# A minibinder and its interface with a zinc ribbon protein

## The starting design

We begin with a helical minibinder of 93 residues that had no reliably predicted position on its target, a zinc ribbon domain-containing protein. Every statement about binding here traces back to a predicted score for the interface, and the structures too were computed rather than measured.

The target sequence: MTSEAAVPPIEVPCPQCAVPVEPESLRCPSCREDLAALVRLRYAGRIDYNEALAAVRAGDDPSALVLLRRALAAEPGLLPARELLAAVEARLGV

The starting binder: NPPPNTPAGRRQHRLRRFVIMMMTMIIEYAGSNEAKRIAREVLEVAGGSEREVMKKLRKLYEALEDIPEYQEIIEELWRRYMGSDFEEALRRN

A model of the two together, with the target as the first chain:
Amino acid sequence: MTSEAAVPPIEVPCPQCAVPVEPESLRCPSCREDLAALVRLRYAGRIDYNEALAAVRAGDDPSALVLLRRALAAEPGLLPARELLAAVEARLGV
Amino acid sequence: NPPPNTPAGRRQHRLRRFVIMMMTMIIEYAGSNEAKRIAREVLEVAGGSEREVMKKLRKLYEALEDIPEYQEIIEELWRRYMGSDFEEALRRN
Repeated sequence: MTSEAAVPPIEVPCPQCAVPVEPESLRCPSCREDLAALVRLRYAGRIDYNEALAAVRAGDDPSALVLLRRALAAEPGLLPARELLAAVEARLGV
Repeated sequence: NPPPNTPAGRRQHRLRRFVIMMMTMIIEYAGSNEAKRIAREVLEVAGGSEREVMKKLRKLYEALEDIPEYQEIIEELWRRYMGSDFEEALRRN
């Protein structure tokens, strides 16, 4: 099966086995260690960005602002978050 | 080293696994060179006592104050591997 755009698998290797995590279970296929927290760490900026998008869609610009600033603290080069932050700041007058 | 088939030996093994998992991810992905440097220091003491590990880990935790997502994941992994609250572990050590 392909995903919609041949999305690459999650690229978080198990620190013990060097094998990529299973994308659905978030476990190492070799040692079966639960790597969900490490996947979250790797993608922390993008997780906050997606939550900020949801807040914007709900009309909650103050929550989006906090989430976007957190996303960029974790991942400063995340361009969609920079662009959305600028828009949210403009709407709030900050 | 405590014998591996004792409660103390099993705890030391869990501590070492926590250190390897968390520090490897910080070294690879964190956006802070200071945090990466301290994470390498924690790895150097991964086989040591909990007190030795916690001394370096406190330094790392403080260096991550600007990236609270990393602090939160340290807290979550600590609870999972060690069975206790990370901030209480800091106070004890």

Each trial made one or two mutations in the working design, meaning the best binder so far, and was judged against it.

## Binder helices 4 and 1

Trial 1 made Y70F+I73A in helix 4 of the binder, removing a hydroxyl at one position and shortening a branched side chain at the other. With the starting placement uncertain, neither old residue had contacts we could name. The pair was predicted to be harmful. The variant had no dependable placement either, and the two mutations could not be judged separately.

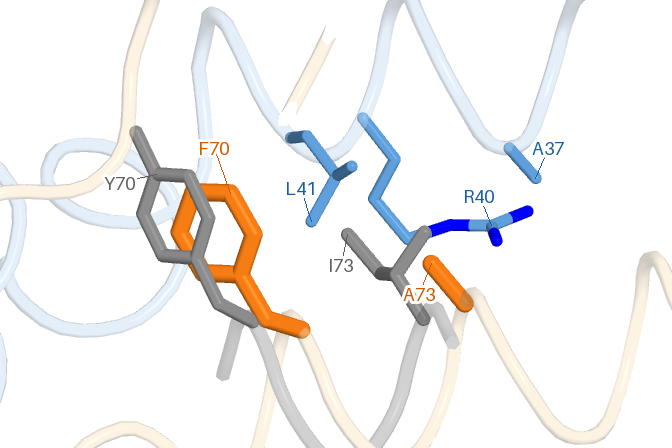
The binder mutations Y70F+I73A are shown with target A37, R40 and L41, with old side chains in gray, new ones in orange and target residues in blue. Throughout, dashed lines are the polar contacts of just the one model drawn; the text follows the consensus of the predictions, so the two can differ.

Trial 2 changed the same isoleucine alone, its partners still unknown, with I73Y. This variant ranked lower than the working design. Its position stayed unresolved, so we can only guess that a large aromatic ring was hard to accommodate here.

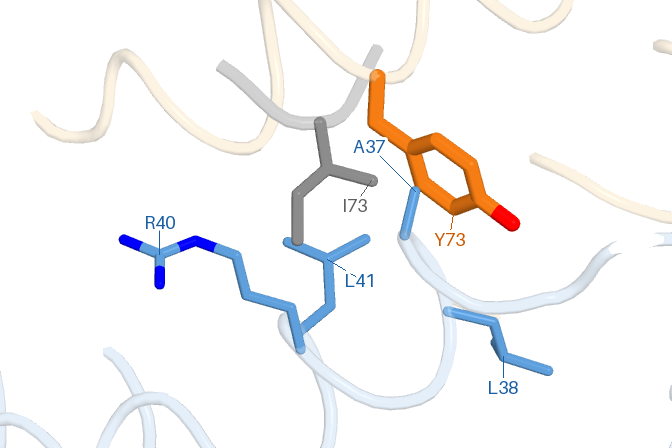
Binder mutation I73Y is shown with target A37, L38, R40 and L41.

Trial 3 moved to binder helix 1, where R17Q+I20Y removed a positive charge and added an aromatic ring. Neither original residue had an assignable partner. The result was expected to be a weaker binder. No trustworthy interface emerged to tell us why, or which mutation mattered.

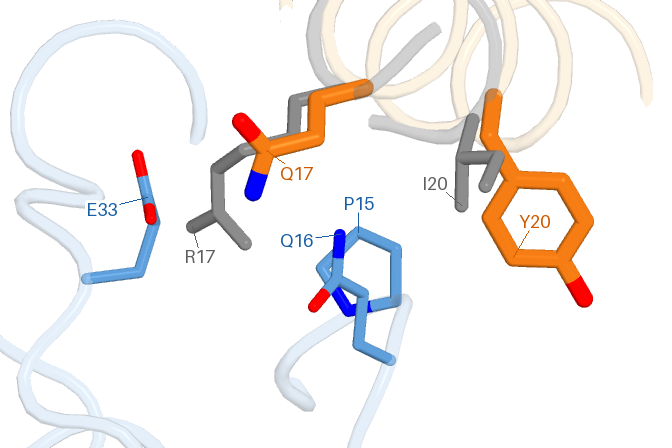
Binder mutations R17Q+I20Y appear with target P15, Q16 and E33.

Back on helix 4, trial 4 made E76D, keeping the negative charge on a side chain one carbon shorter. What the glutamate touched was likewise uncertain. The variant was inferior by the score. Lost reach is a possible reason, although the model was too uncertain to show it.

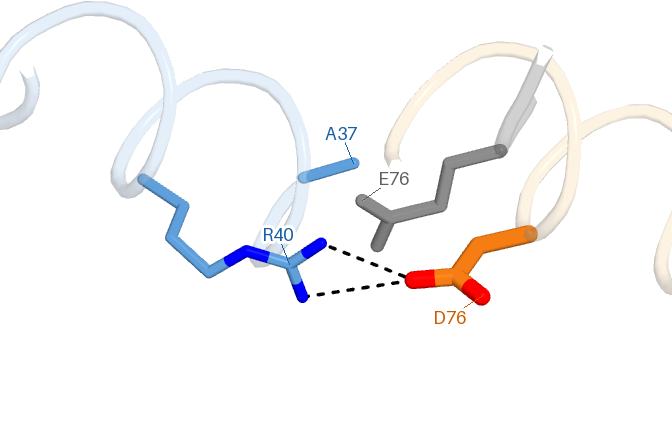
Binder mutation E76D is drawn with target A37 and R40.

Trial 5 replaced that same glutamate with a short, neutral amide, E76N. This was also predicted to be harmful, and the binder remained unplaced. Both shorter residues had now fallen behind, with or without the charge, which suggested that length mattered at this position.

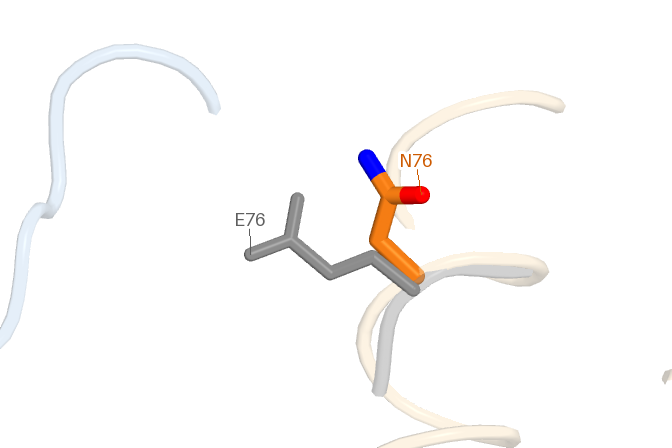
E76N is shown with the old binder laid onto the new pose, and no target residue is near enough to be drawn.

Trial 6 made I73G, removing the side chain altogether from a helix 4 position that still had no defined contacts. The variant ranked higher and became the working design. For the first time the binder had a credible placement, with its G73 just grazing target L41. Glycine usually costs a helix some stability, so the likely compensation was room for helix 4 to approach the target. That would fit the result with tyrosine. Alanine in trial 1 may still have been too large, or may have been held back by the accompanying Y70F.

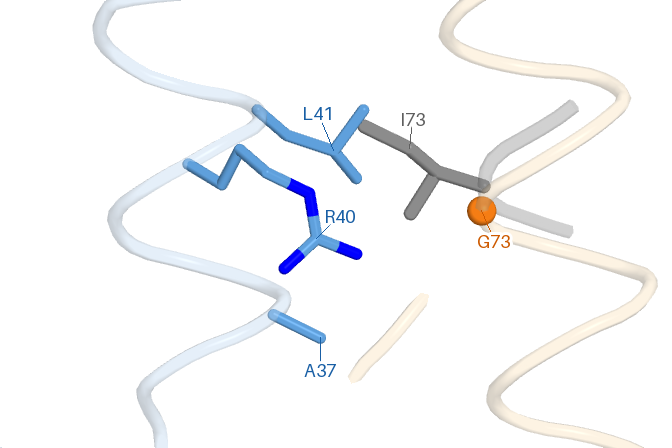
Binder mutation I73G is shown with target A37, R40 and L41.

## The surface around target L41, L38 and P15

In the working design, binder Y70 rested against target L41. Trial 7 made Y70R, exchanging the ring for a long, positively charged side chain. The mutation was predicted to be severely damaging. The binder lost its defined placement, plausibly because a flexible, charged residue was a poor substitute for a broad ring against leucine.

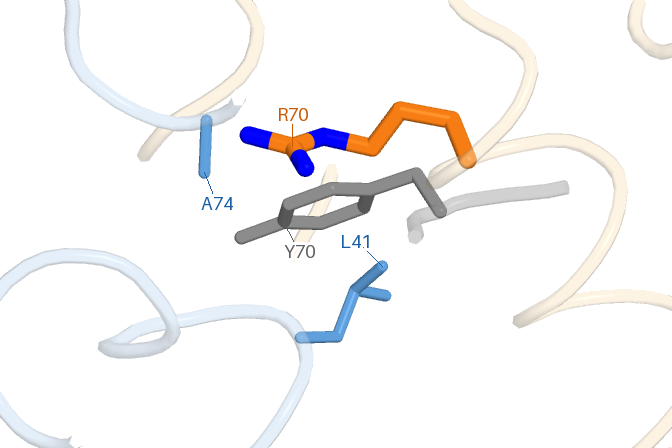
Binder mutation Y70R appears with target L41 and A74.

Target L41 also touched M22 on binder helix 1, and trial 8 changed that residue with M22Y. The variant ranked far lower. Its position could no longer be predicted with confidence. Methionine can bend to fit around a neighbour, and a rigid, wider tyrosine may have crowded this spot.

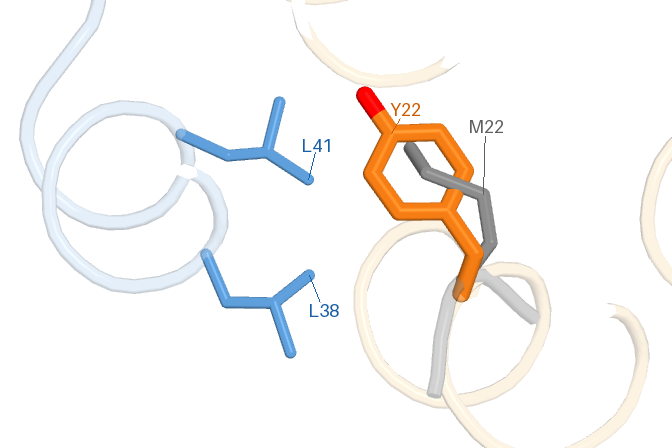
Binder mutation M22Y is drawn with target L38 and L41.

Next door, binder M21 lay against target P15, E33 and L38. Trial 9 made M21E, which kept a similar length and introduced a negative charge. This was expected to be a much weaker binder, and no reliable arrangement of the complex remained. In the earlier arrangement, the carboxylate would have sat between two nonpolar residues and near the acidic target E33, so both burial of charge and repulsion are reasonable explanations.

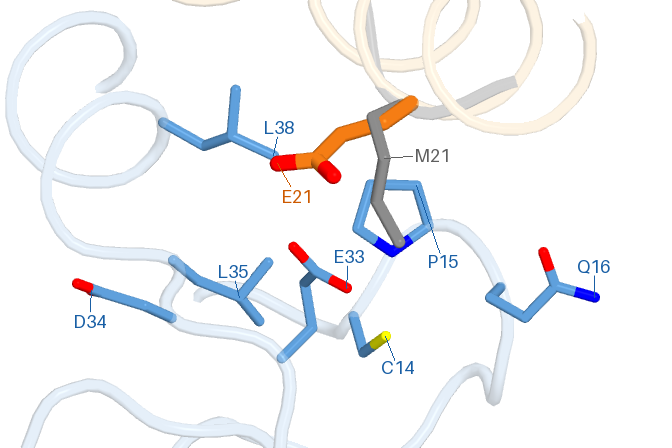
The M21E variant is laid onto the earlier design's pose, with target residues including P15, E33, L35 and L38.

Trial 10 returned to the binder tyrosine that covered target L41, this time with the neutral, polar substitution Y70Q. By the score it was far inferior. The placement again became uncertain. Since glutamine and arginine fared alike, the missing ring seemed a better explanation than charge alone.

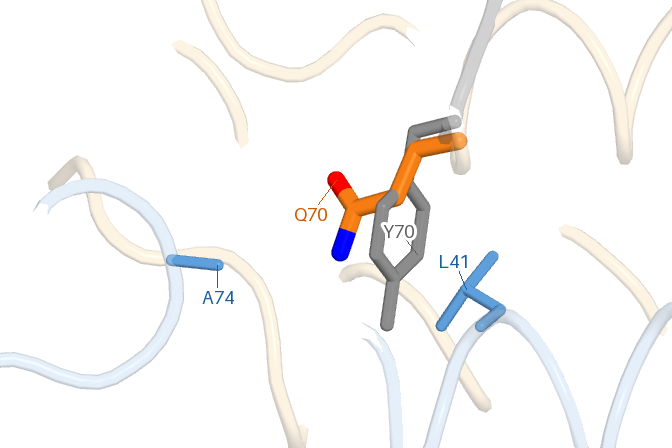
Binder mutation Y70Q is shown with target L41 and A74.

## The binder loops and the flanking helices

Trial 11 altered two binder loop residues with G31F+I67M. G31 had formed a hydrogen bond from backbone to backbone with target A73, while I67 had leaned on target A73 and A74. Together the mutations were predicted to be very harmful. The model no longer settled on an interface. A bulky phenylalanine may have disturbed the close backbone approach, or methionine may have fitted the alanines poorly, and this trial could not separate the two.

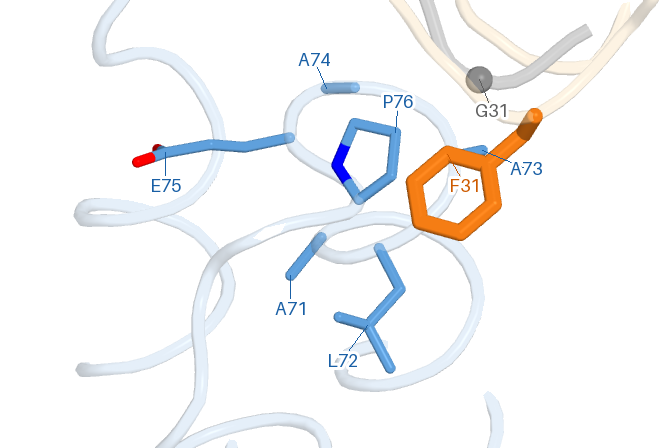
G31F is shown with the variant laid onto the earlier design's pose, alongside target residues including A73, A74 and P76.

Trial 12 made two small deletions of atoms with T24S+Y70F. Binder T24, which touched target P15, lost a methyl group, and binder Y70, on target L41, lost its hydroxyl. The pair ranked far lower, leaving no dependable contacts to inspect. Y70F had now appeared in two unfavourable pairs, which raised the possibility that the hydroxyl mattered as well as the ring, but neither pair isolated it.

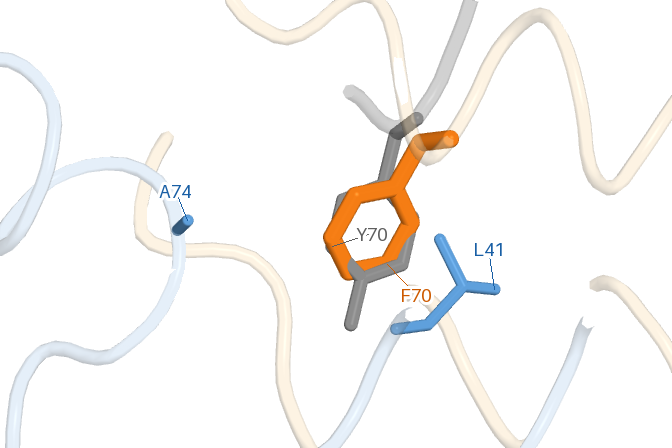
The Y70F mutation of this pair appears with target L41 and A74.

Trial 13 made G31P, putting the most constrained residue in place of the flexible glycine whose backbone bonded to target A73. The mutation was predicted to be highly advantageous, and it joined I73G in the working design. Binder P31 now nestled against target A74 and P76, and the backbone hydrogen bond was gone.

Contacts shifted elsewhere too. Binder I20 reached target P15, binder E69 met target R70, and binder E72 formed a salt bridge with that same arginine, while binder I67 let go of target A74. Proline probably offered a compact nonpolar surface and stiffened the loop in a shape that helped seat both helices.

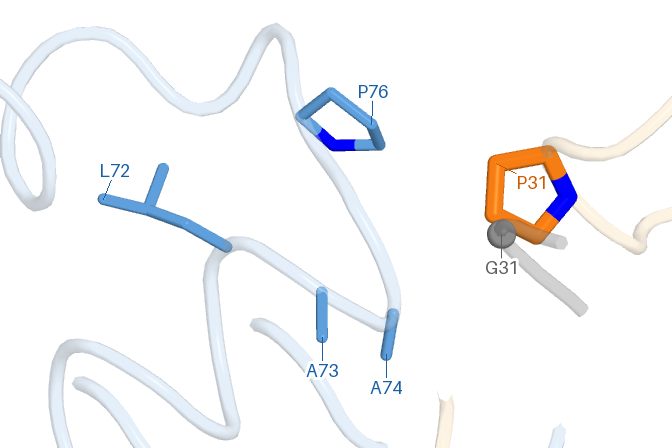
Binder mutation G31P is drawn with target L72, A73, A74 and P76.

## The charged residues and the nonpolar patch beside them

Farther along helix 4, binder R80 made a salt bridge with target D34 and a hydrogen bond to its backbone. Trial 14 shortened and neutralized it with R80T. The mutation was predicted to be tolerated, ranking about level, and the working design kept its arginine. T80 made no consistent contact with the target. Apparently those polar interactions added little overall, as can happen where water competes for the same groups.

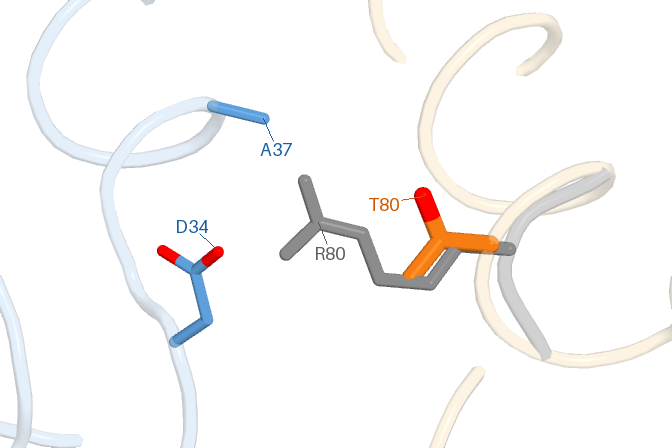
Binder mutation R80T is shown with target D34 and A37.

Near the other end of that helix, binder E69 touched target A44, R70 and A74. It formed a salt bridge with target R70, but also sat close to the negative charge of target D48. Trial 15 made E69F, and the result was expected to be a far weaker binder. F69 lay against target A44, D48, R70 and A74. Binder M25 gained a contact with target V12, while binder P31 lost its contact with target A74. The ring likely covered two charged groups without offering either a polar partner, and it may also have displaced the loop.

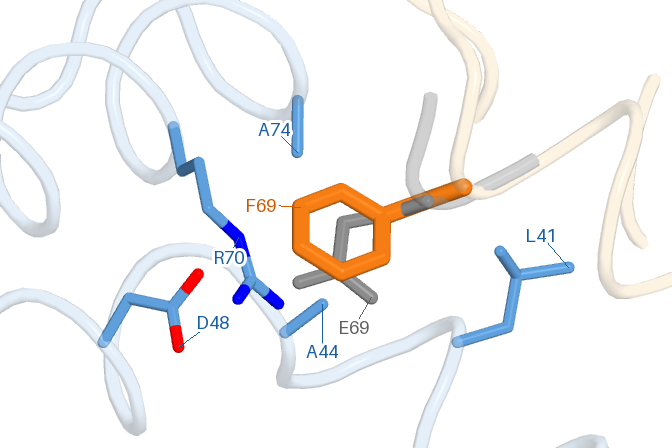
Binder mutation E69F appears with target A44, D48, R70 and A74.

Trial 16 made E69P+L77Y, changing that glutamate between target D48 and R70 along with a binder leucine that rested on target L38. The combination was inferior by the score. P69 kept contact with target A44 and A74 but had no link to target R70. Y77 touched target A37 and L38 and formed a hydrogen bond to the backbone of target D34, and binder I20 left target P15. Losing the polar interaction at position 69 may have outweighed the new contacts, although the larger residue at 77 could also have been responsible.

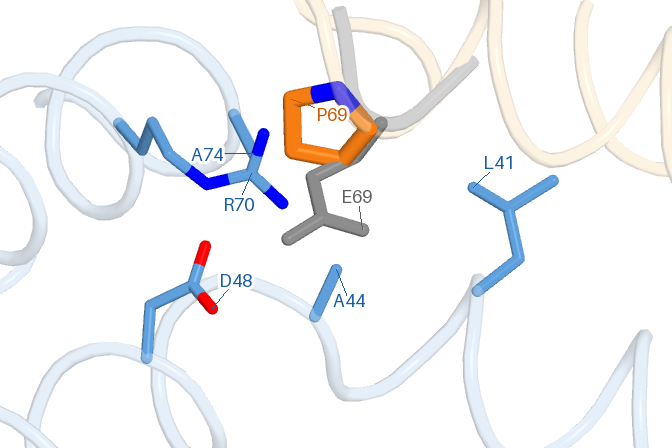
The E69P mutation of this pair is drawn with target A44, D48, R70 and A74.

Trial 17 revisited binder M21, still lying against target P15, E33 and L38, with the nonpolar exchange M21I. It was predicted to be strongly damaging. Yet I21 kept all three partners and added target Q16, and the only contact lost was between binder I20 and target P15. These changes did not readily explain so large a drop. Perhaps the site needed a side chain both nonpolar and unbranched near the backbone, which neither glutamate nor isoleucine supplied.

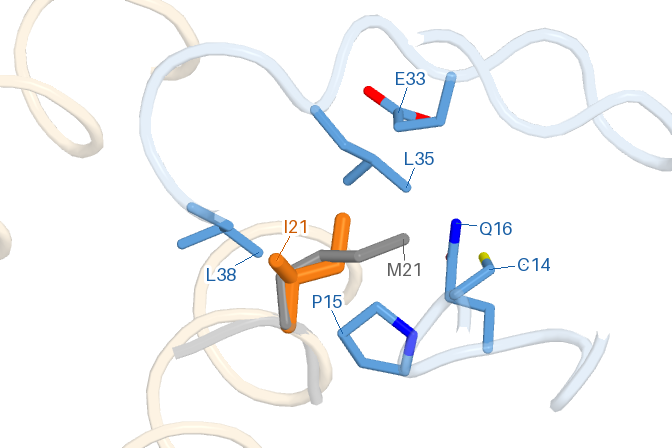
Binder mutation M21I is shown with target residues including P15, Q16, E33 and L38.

Trial 18 replaced two charged binder residues with amides, E69N+R80Q. E69 had paired with target R70 while lying near target D48, and R80 had held target D34 by both side chain and backbone. The variant ranked higher and became the working design. N69 kept the contacts with target A44 and A74 and formed hydrogen bonds to both D48 and R70 of the target. Q80 retained the bond to the backbone of target D34. Binder I67 regained target A74, and binder I20 lost target P15, so that contact was apparently dispensable.

An amide can both donate and accept hydrogen bonds, so asparagine plausibly relieved the repulsion while satisfying both charged neighbours, as phenylalanine and proline could not. Still, neither mutation was tested alone, and the gain belonged to the pair.

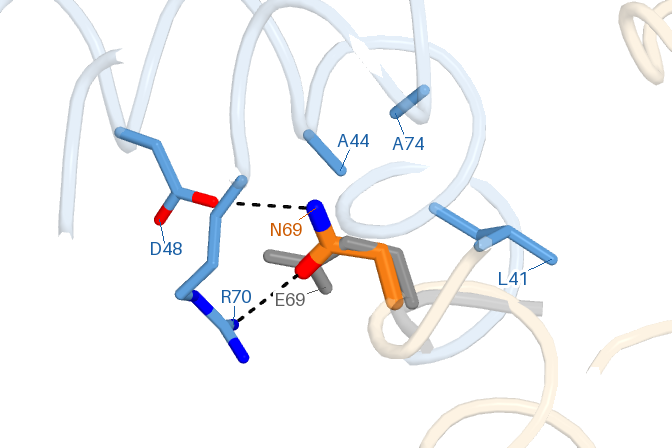
The E69N mutation of this pair appears with target A44, D48, R70 and A74.

## The whole interface

The best design overall carried G31P+E69N+I73G+R80Q. It ranked far higher than the start and had a confidently predicted interface.

Its sequence: NPPPNTPAGRRQHRLRRFVIMMMTMIIEYAPSNEAKRIAREVLEVAGGSEREVMKKLRKLYEALEDIPNYQEGIEELWRQYMGSDFEEALRRN

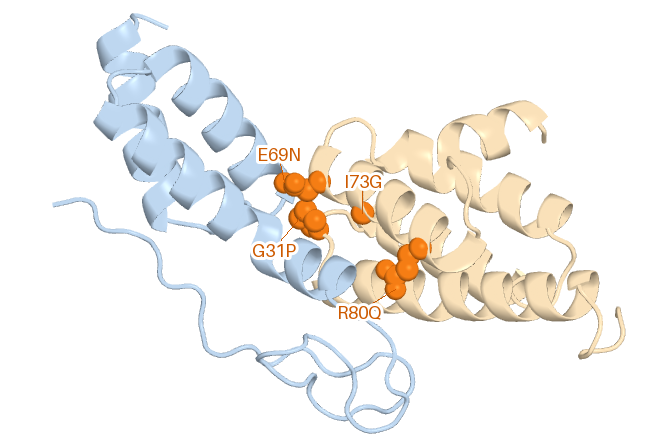
The whole final complex is shown with the target in pale blue, the binder in pale orange and the side chains that differ from the start as orange spheres.

So what did this target want from a binder? The predictions favored a closely fitted nonpolar centre, with binder M21 against target P15 and L38, and binder M22 and Y70 against target L41. Binder T24, M25 and L77 extended that surface. Flexible methionines were preferred at 21 and 22, tyrosine at 70 and glycine at 73, with a compact proline at 31 facing target A74 and P76.

Around that centre, the predictions favored polar groups matched to their neighbours. The best design placed a small amide at binder position 69, between target D48 and R70. It also had modelled salt bridges from binder R17, E72 and E76 to target E33, R70 and R40, respectively, while a charge at binder position 80 appeared optional.

The changes to avoid, by these predictions, were charge or branching at binder position 21, aromatic bulk at 22, 69 or 73, loss of the ring at 70, and a shorter side chain at 76.